A helical minibinder on a MobA-like transferase domain, one substitution at a time

The surface to picture was a patch of strands and loops, with a short stretch of helix at one edge. It mixed greasy valines, leucines, prolines and a tyrosine with acidic glutamates and one arginine. The target was a MobA-like NTP transferase domain-containing protein from Micrococcales, and the binder was a 94-residue helical minibinder. Every structure here, and every shift in binding, up or down, came from computation; none was checked at the bench.

Target sequence: MSHKRYVIMANGRGTRWGSHLGIPKQLIEIEGETLLRRIVRQVSQFDPTAEVVISSGDPRHETEGAVRYVPLRNEIELDRFVEELITNNTCFLYGDTYYSDEAIRIIVRAASQGVAFFGDERSIVGVSCHDESLFRHHLQNVRDAFAARQIENCIGWQVYQSFVGRLFDDIEIGDYFVRLDERMTCGFNSPEDLRKFIDVMGRDFDVSASN
Starting binder sequence: MDEIEEFMEEMWQEFMSMAIDLYEKIKRGDVTQKDQREFIRESFKIREKLRDEFEEEYDEDDEDYDEVLDQLAELFKEMNKIAFRITQLFERRR

Predicted structure:
């Protein structure tokens, strides 16, 4: 049985969110916790012996309960799937995403023999790998296609599309994809996403963007 | 129990030796990002050894499974605390 590792991906290249608000989006606070702190707490709650890693070159992402790792590569978006951290039991989570407790529970406890993708048609919010060789193969396939200019994006969607043997412009989900209810997660890509989250969820949460 | 406890102590001492070595490099101003990466990656290997040993000797049917699992979790929490503090020192000394 392989050691369970969770990699919270927080090494994005752009500063669009942080530059506009003066803070990185991973440091938005919900009920007194940053998104990173919240994810670390949630993973540790459901898997107490988990190895929790935050992949980031930003020292502001230091979070108690996790170990920060600075990736060797950060040249393209695909590099967020940090190759030197992949094992036969590695789960990637997104550091700019709000997860409900139920979402993390589903992701943490999902049984898989290969690779599973979590989310819905709007976004992938988790990728669990139980077959290192297979996952690396599809990462390389996407890397090669991107380098050859056959695709314009090299994010989780292209990895999923490679996995299921679909054309890279096909966003239909099916096999290897575990659908999460749309209310279980929320990504913060812009200030408008934060306002929408507050409007929908704010009655049950104390949400702030700290300086 | 005694065997896993001895292994946990051995792995803790190996982790602390690496942590002290990195700390001394930080104090001297003789530390690089590569040194910090190596420390973190080697600490991952220690955790893998601990989990592998635990899983080889215990399953969910063993009477002390939960007790030993709790001990392992607590050891990992202590390793996390040290790694966090050393990384903070590393960032402030660069």
């Amino acid at each position: 049985m392989s050691h369970k590792r969770y990699v919270i991906m927080a090494n994005g290249r752009g500063t669009r969110w942080g530059s506009h608000l003066g803070i990185p989006k991973q440091l938005i606070e919900i009920e007194g916790e940053t998104l990173l702190r919240r994810i670390v707490r949630q993973v540790s709650q459901f898997d107490p012996t988990a190895e929790v890693v935050i992949s980031s070159g930003d020292p502001r992402h230091e979070t108690e309960g996790a170990v920060r790792y600075v990736p060797l590569r950060n040249e393209i978006e695909l590099d967020r799937f940090v190759e030197e951290l992949i094992t036969n039991n590695t789960c990637f989570l997104y550091g700019d995403t709000y997860y409900s407790d139920e979402a993390i529970r589903i992701i943490v406890r999902a049984a898989s023999q290969g690779v599973a993708f979590f989310g819905d048609e709007r976004s992938i919010v988790g990728v669990s790998c139980h077959d290192e060789s297979l996952f690396r193969h599809h990462l390389q396939n996407v890397r090669d296609a991107f380098a050859a200019r056959q695709i314009e994006n090299c994010i989780g969607w292209q990895v999923y599309q490679s996995f299921v043997g679909r054309l890279f412009d096909d966003i239909e989900i099916g096999d290897y994809f575990v659908r999460l209810d749309e209310r279980m997660t929320c990504g913060f890509n812009s200030p408008e996403d934060l306002r929408k989250f507050i409007d929908v969820m704010g009655r049950d949460f104390d949400v702030s963007a700290s300086n | 129990m005694d065997e896993i406890e001895e292994f946990m102590e051995e792995m803790w001492q190996e982790f602390m030796s690496m942590a002290i070595d990195l700390y001394e490099k930080i104090k001297r101003g003789d530390v690089t990002q590569k040194d910090q990466r190596e420390f973190i990656r080697e600490s991952f290997k220690i955790r893998e050894k601990l989990r592998d040993e635990f899983e080889e000797e215990y399953d969910e049917d063993d009477e002390d499974y939960d007790e030993v699992l709790d001990q392992l979790a607590e050891l990992f929490k202590e390793m996390n605390k040290i790694a966090f503090r050393i990384t903070q020192l590393f960032e402030r000394r660069r």

Two binder helices did the work. On helix 2, the binder's Phe44 sat in a pocket formed by the target's Arg5, Glu51, Val53, Val67 and Leu85, with binder Arg37, Ile40 and Arg41 alongside, near the target's Tyr69. Helix 3 ran from the target's Pro48 and Thr49 down to its Glu62, Pro59 and Arg68. In each trial, substitutions were made on the best design so far, the parent sequence.

Trial 1. The substitutions were R47E + A73E + E91D. Binder Arg47 lightly brushed the target's His3, Glu51 and Val67; Ala73 sat against Pro48; Glu91 touched Pro59 and formed a salt bridge with Arg68. With all three on the binder, predicted binding was far down vs. the parent sequence, which stayed in place. The model gave no trustworthy placement, so new contacts could not be read. One plausible factor was R47E, which put a negative charge near the target's Glu51, but the three were not separated.

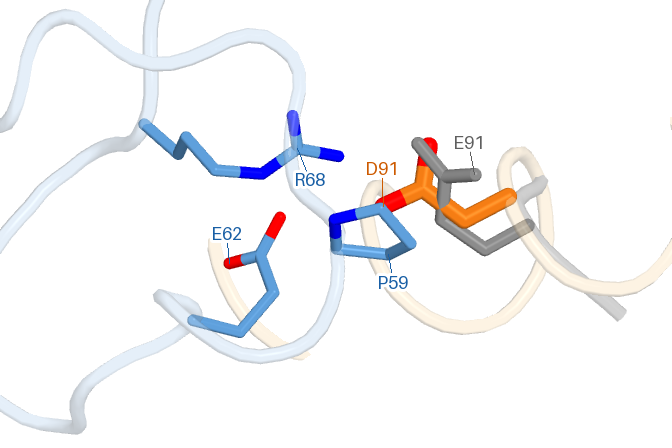
E91D in close-up, old side chain gray and new one orange, with the target's Pro59, Glu62 and Arg68 in blue, the variant laid onto the earlier design's pose. The close-ups each come from a single predicted structure, whose polar contacts are dashed; some don't hold up in repeat predictions, and the text doesn't count them.

Trial 2. Next came R37E + R41M + F44W, all on helix 2. Binder Arg37 lay on the target's Tyr69 and Leu72 and hydrogen-bonded to the backbone of Val70; Arg41 lay on Tyr69; Phe44 filled its pocket. The triple variant was a much worse binder by prediction, and the parent sequence was kept. Again the binder could not be placed reliably. Swapping Arg37's positive charge for a negative one may have cost the hydrogen bond, though the other two changes could have shared the blame.

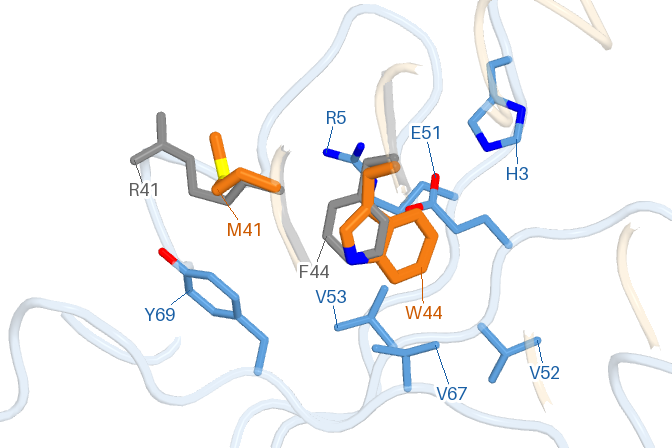
F44W and R41M laid onto the earlier design's pose, near the target's Arg5, Glu51, Val53, Val67 and Tyr69.

Trial 3. The set was Q33H + E48Q + E91R. Binder Gln33 touched the target's Val70, Glu48 touched His3, and Glu91 held its salt bridge with Arg68. In the presence of these three, binding to the target appeared strongly diminished in the prediction, and the parent sequence stood. No dependable pose came back. E91R set a positive charge facing the target's Arg68, a likely but unisolated cause.

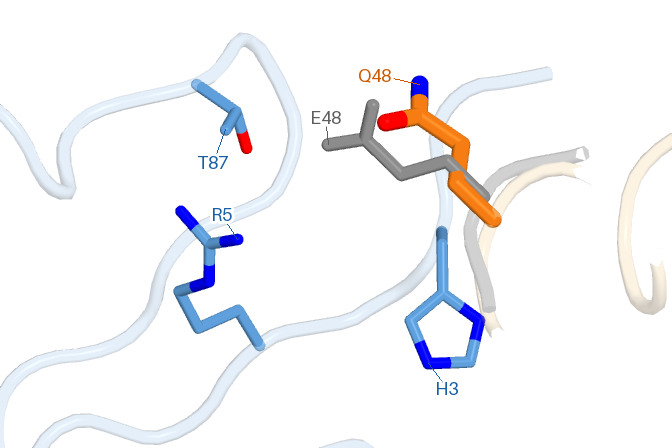
E48Q in close-up, with the target's His3, Arg5 and Thr87.

Trial 4. A single substitution, R41F, replaced the helix 2 arginine that rested on the target's Tyr69. Predicted binding was up vs. the parent sequence, and R41F was carried forward. Phe41 touched Tyr69, Glu84 and Leu85, while binder Phe44 let go of Val67 and Leu85. An aromatic side chain probably suited the nonpolar faces of Tyr69 and Leu85 better than a charged one.

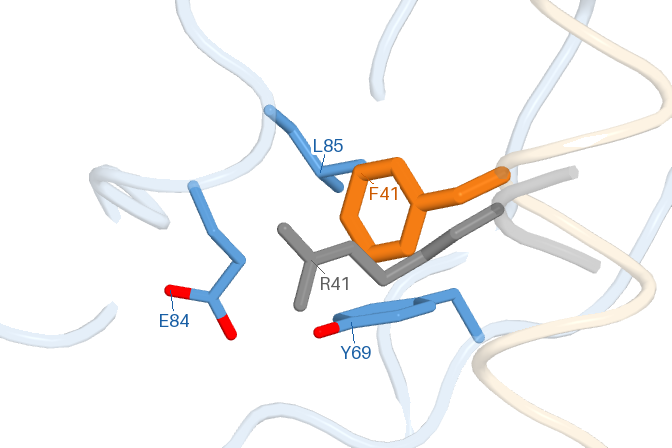
R41F in close-up, with the target's Tyr69, Glu84 and Leu85.

Trial 5. Two helix 3 changes came together, D64L + L69F. Binder Asp64 had no steady contact with the target, and Leu69 only grazed Thr49. The pair made a better binder by prediction and became the parent sequence. Phe69 now covered the target's Pro48 and Thr49, while binder Ala73 lost its touch on Pro48. The larger aromatic ring may have helped, but Leu64 still met nothing on the target, and its share was unknown.

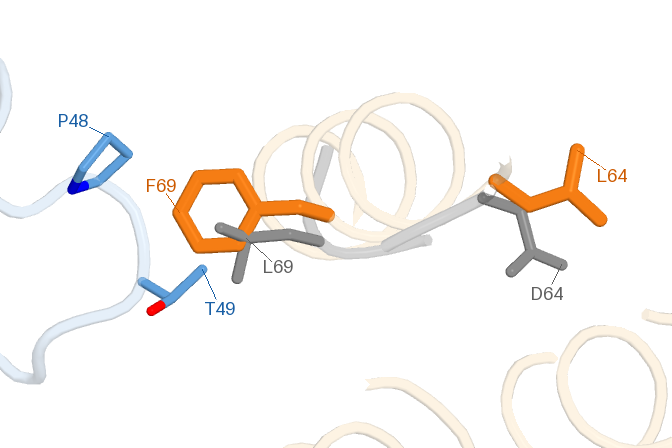
L69F and D64L in close-up, with the target's Pro48 and Thr49.

Trial 6. T87S trimmed a helix 3 threonine that leaned on the target's Glu62. In its presence, binding to the target appeared enhanced in the prediction, and the serine was carried forward. Ser87 formed a hydrogen bond with Glu62, a polar match that plausibly explained the gain.

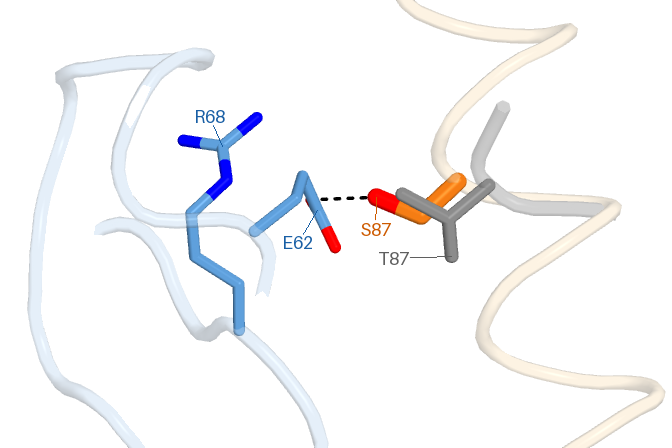
T87S in close-up, with the target's Glu62 and Arg68.

Trial 7. A73Y put a bulky aromatic where binder Ala73 had made only slight contact with the target's Pro48 and Thr49. Predicted binding was far down vs. the parent sequence, which was retained. Tyr73 did rest against Pro48, so the contacts alone did not explain the loss. Its size, beside the newly installed Phe69, may have been the trouble.

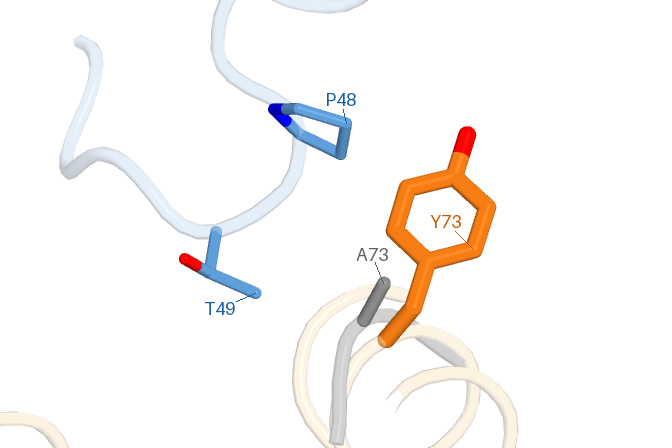
A73Y in close-up, with the target's Pro48 and Thr49.

Trial 8. R37F tested one position alone. Binder Arg37 covered the target's Tyr69 and Leu72 and hydrogen-bonded to Val70's backbone. The result was a much worse predicted binder, and the arginine was kept. The model lost its hold on the pose. Phenylalanine has no polar group to replace that hydrogen bond, the likeliest reason.

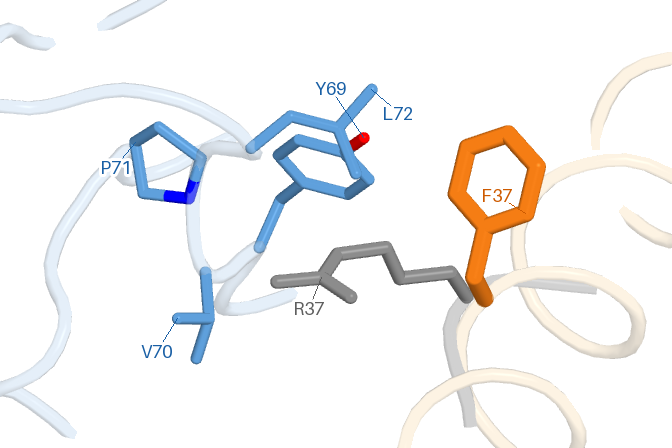
R37F laid onto the earlier design's pose, with the target's Tyr69, Val70, Pro71 and Leu72.

Trial 9. R37Y + R51Q changed two helix 2 arginines: Arg37, with the contacts just described, and Arg51, which lay on the target's His3. In the presence of both, predicted binding to the target appeared severely diminished, and the parent sequence stayed. No reliable placement emerged. Tyrosine's hydroxyl apparently did not make up for Arg37's longer, charged side chain, although R51Q was not tested apart.

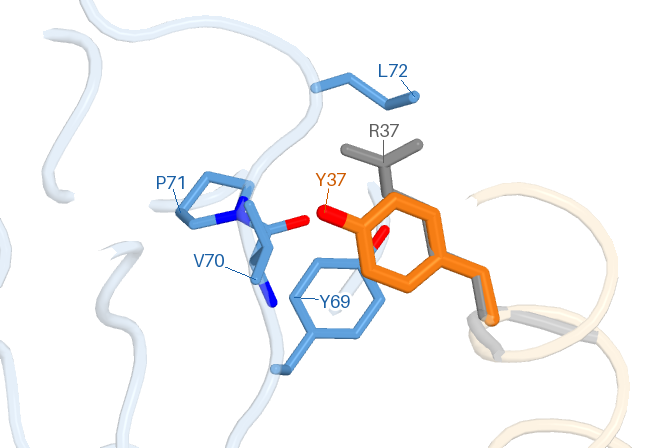
R37Y laid onto the earlier design's pose, with the target's Tyr69, Val70, Pro71 and Leu72.

Trial 10. F41K + F44L + R51S hit three helix 2 contacts: Phe41 on the target's Tyr69, Glu84 and Leu85; Phe44 on Arg5, Glu51 and Val53; and Arg51 on His3. Predicted binding was far down vs. the parent sequence, which was unchanged. Lys41 kept only Tyr69, Leu44 kept all three of its neighbors, and Ser51 added a hydrogen bond to His3. Losing aromatic surface at 41 and 44 was a reasonable suspect, but the blame could not be divided.

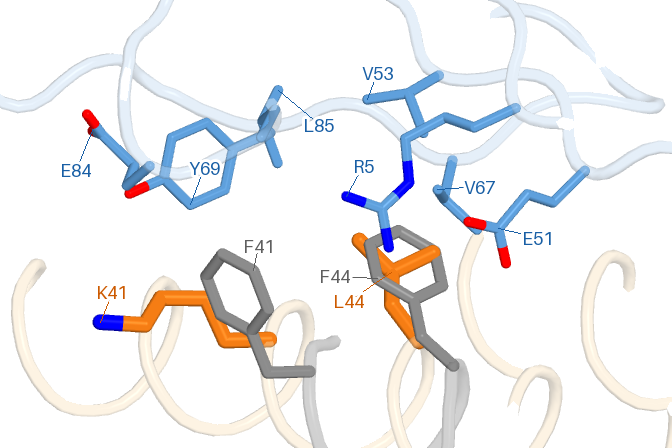
F44L and F41K in close-up, with the target's Arg5, Glu51, Val53, Tyr69, Glu84 and Leu85 among the residues drawn.

Trial 11. R51N shortened the arginine that lay on the target's His3. The prediction showed no real change in binding, and the parent sequence was not replaced. Asn51 still touched His3, and binder Arg47 picked up Glu51, while binder Glu91 came close to the like-charged Glu62. Keeping the His3 contact probably made the swap tolerable.

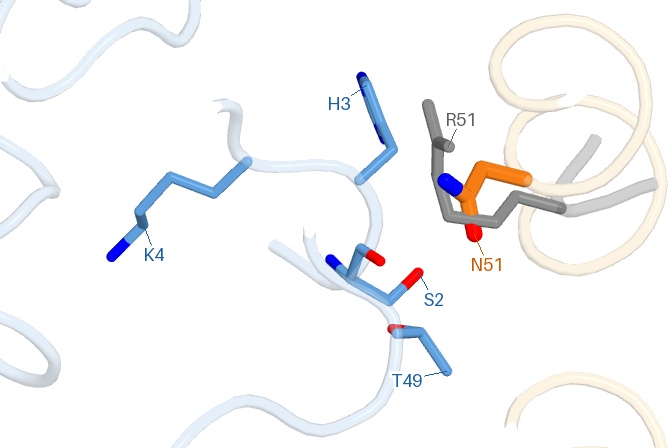
R51N in close-up, with the target's Ser2, His3, Lys4 and Thr49.

Trial 12. I40Y + L72Y + E91K spanned both helices. Binder Ile40 sat on the target's Val67 and Tyr69, Leu72 on Thr49, and Glu91 on Pro59 with its salt bridge to Arg68. In their presence, predicted binding to the target appeared greatly diminished, and the parent sequence held. The pose was not dependable. E91K reversed the charge facing Arg68, but either tyrosine could also have done harm.

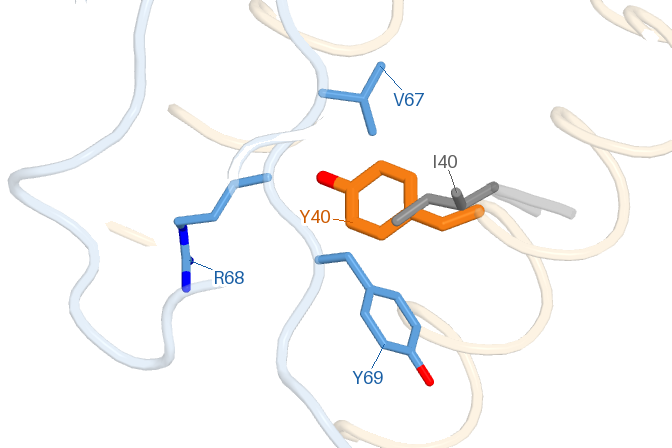
I40Y in close-up, with the target's Val67, Arg68 and Tyr69.

Trial 13. E91K then went in alone, replacing the glutamate paired with the target's Arg68. Predicted binding was down vs. the parent sequence, though not drastically, and the glutamate stayed. Lys91 merely grazed Pro59, and binder Gln33 lost Val70. Two positive charges facing each other likely explained it. The steeper drop in trial 12 suggested that its tyrosines, one or both, had added to the damage.

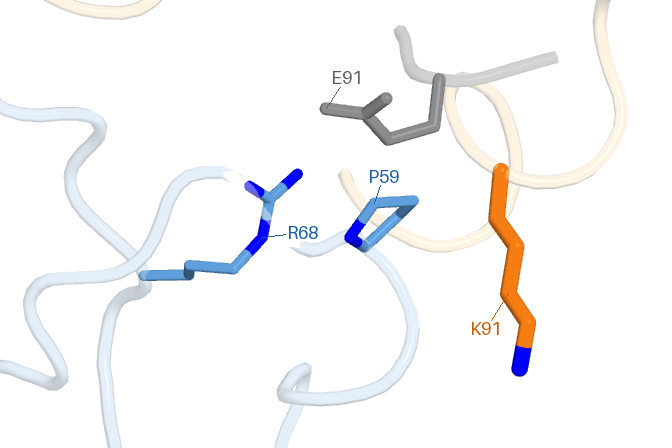
E91K in close-up, with the target's Pro59 and Arg68.

Trial 14. N80T + E91D + R93N all fell on helix 3. Binder Asn80 touched the target's Gly65 and hydrogen-bonded to its backbone, Glu91 held Arg68, and Arg93 had no steady contact. Together they made a better binder by prediction, and all three were carried forward. Thr80 rested on Gly65 and Ala66, and Asp91 kept both Pro59 and the salt bridge, despite sitting near Glu62. Retaining the negative charge at 91 fitted the result, but no single change could claim the gain.

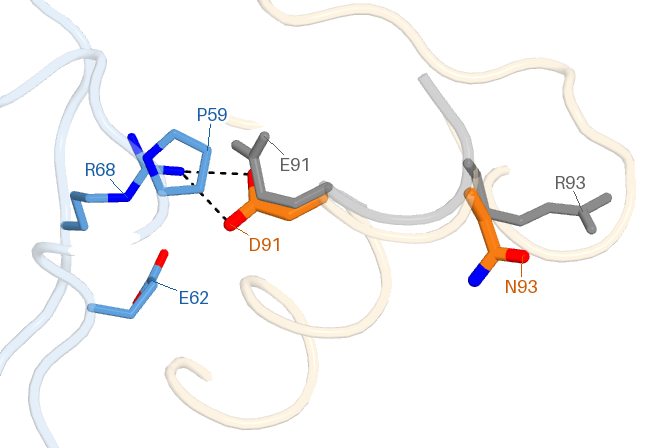
E91D and R93N in close-up, with the target's Pro59, Glu62 and Arg68.

Trial 15. E67K reversed a charge on helix 3 at a residue with no steady contact with the target. In its presence, predicted binding to the target appeared essentially unaffected, and the parent sequence remained. Lys67 touched nothing on the target either, which was consistent with the flat result.

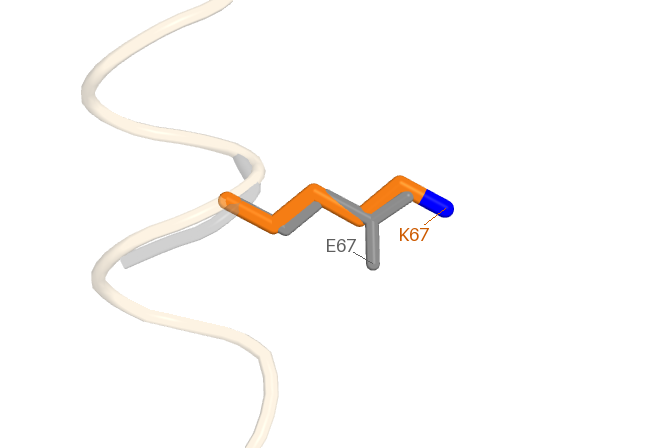
E67K in close-up, where no target residue lies close enough to be drawn.

Trial 16. R37F returned on the newer parent sequence, where binder Arg37 hydrogen-bonded to the backbone of both Val70 and Pro71 and covered Tyr69 and Leu72. Predicted binding was again far down vs. the parent sequence, and the arginine stayed. The pose fell apart in the model once more, in line with the loss of those polar contacts.

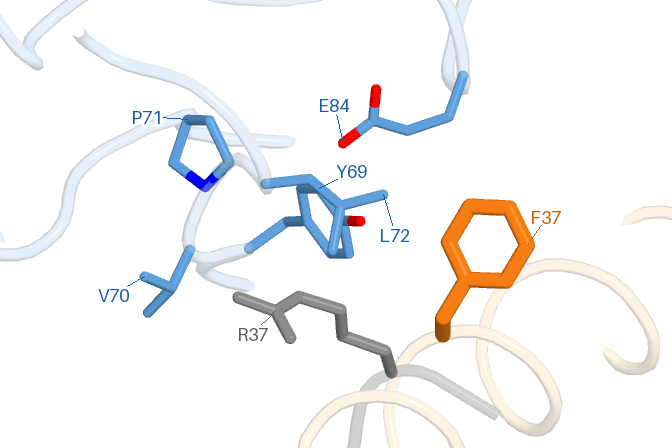
R37F in close-up on the newer parent sequence, with the target's Tyr69, Val70, Pro71, Leu72 and Glu84.

Trial 17. Q33N + R37M + F41V trimmed three helix 2 side chains: Gln33 on the target's Val70, Arg37 with its backbone hydrogen bonds, and Phe41 on Tyr69, Glu84 and Leu85. This was a much worse binder by prediction, and the parent sequence stood. No credible pose remained. Methionine could not replace Arg37's charge or hydrogen bonds, which probably mattered, though the smaller side chains at 33 and 41 may have too.

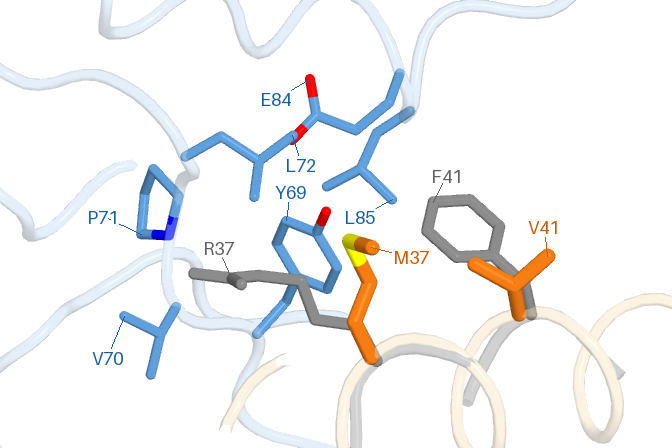
R37M and F41V in close-up, with the target's Tyr69, Val70, Pro71, Leu72, Glu84 and Leu85.

The best design overall was therefore the one from trial 14, carrying R41F, D64L, L69F, N80T, T87S, E91D and R93N. It was predicted to bind far better than the starting design.

Final binder sequence: MDEIEEFMEEMWQEFMSMAIDLYEKIKRGDVTQKDQREFIFESFKIREKLRDEFEEEYDEDDELYDEVFDQLAELFKEMTKIAFRISQLFDRNR

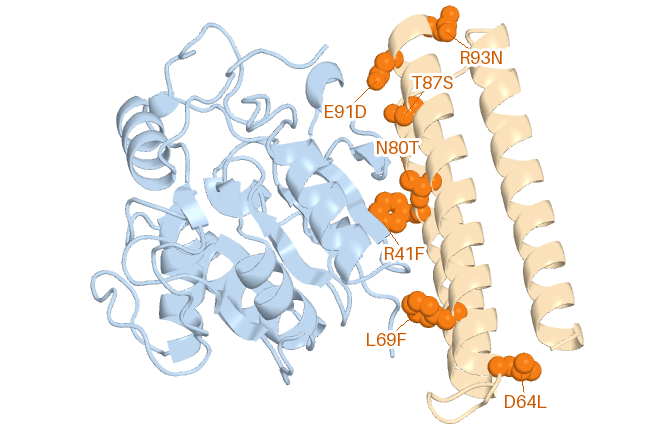
The whole final complex, target pale blue and binder pale orange, with the side chains that differ from the start shown as orange spheres.

So what did this target want from a binder? On helix 2, the predictions favored arginine at 37 above all: phenylalanine failed there twice on its own, and glutamate, tyrosine and methionine failed in company. They favored phenylalanine at 41, against Tyr69 and Leu85 of the target; lysine and valine there appeared only in losing sets. Phe44 and Ile40 were best left alone, though their replacements were never tested singly. Position 51 was forgiving, at least toward asparagine.

On helix 3, the predictions favored an acidic residue at 91 to pair with the target's Arg68, and lysine there was costly by itself. Serine at 87 suited Glu62. Phenylalanine at 69 and threonine at 80 came with gains but were never isolated. Position 73 was best kept small, since tyrosine alone was badly tolerated. Out of the target's reach, position 67 hardly mattered. The main things to avoid were a positive charge facing Arg68, loss of Arg37's hydrogen bonds, and bulk at 73.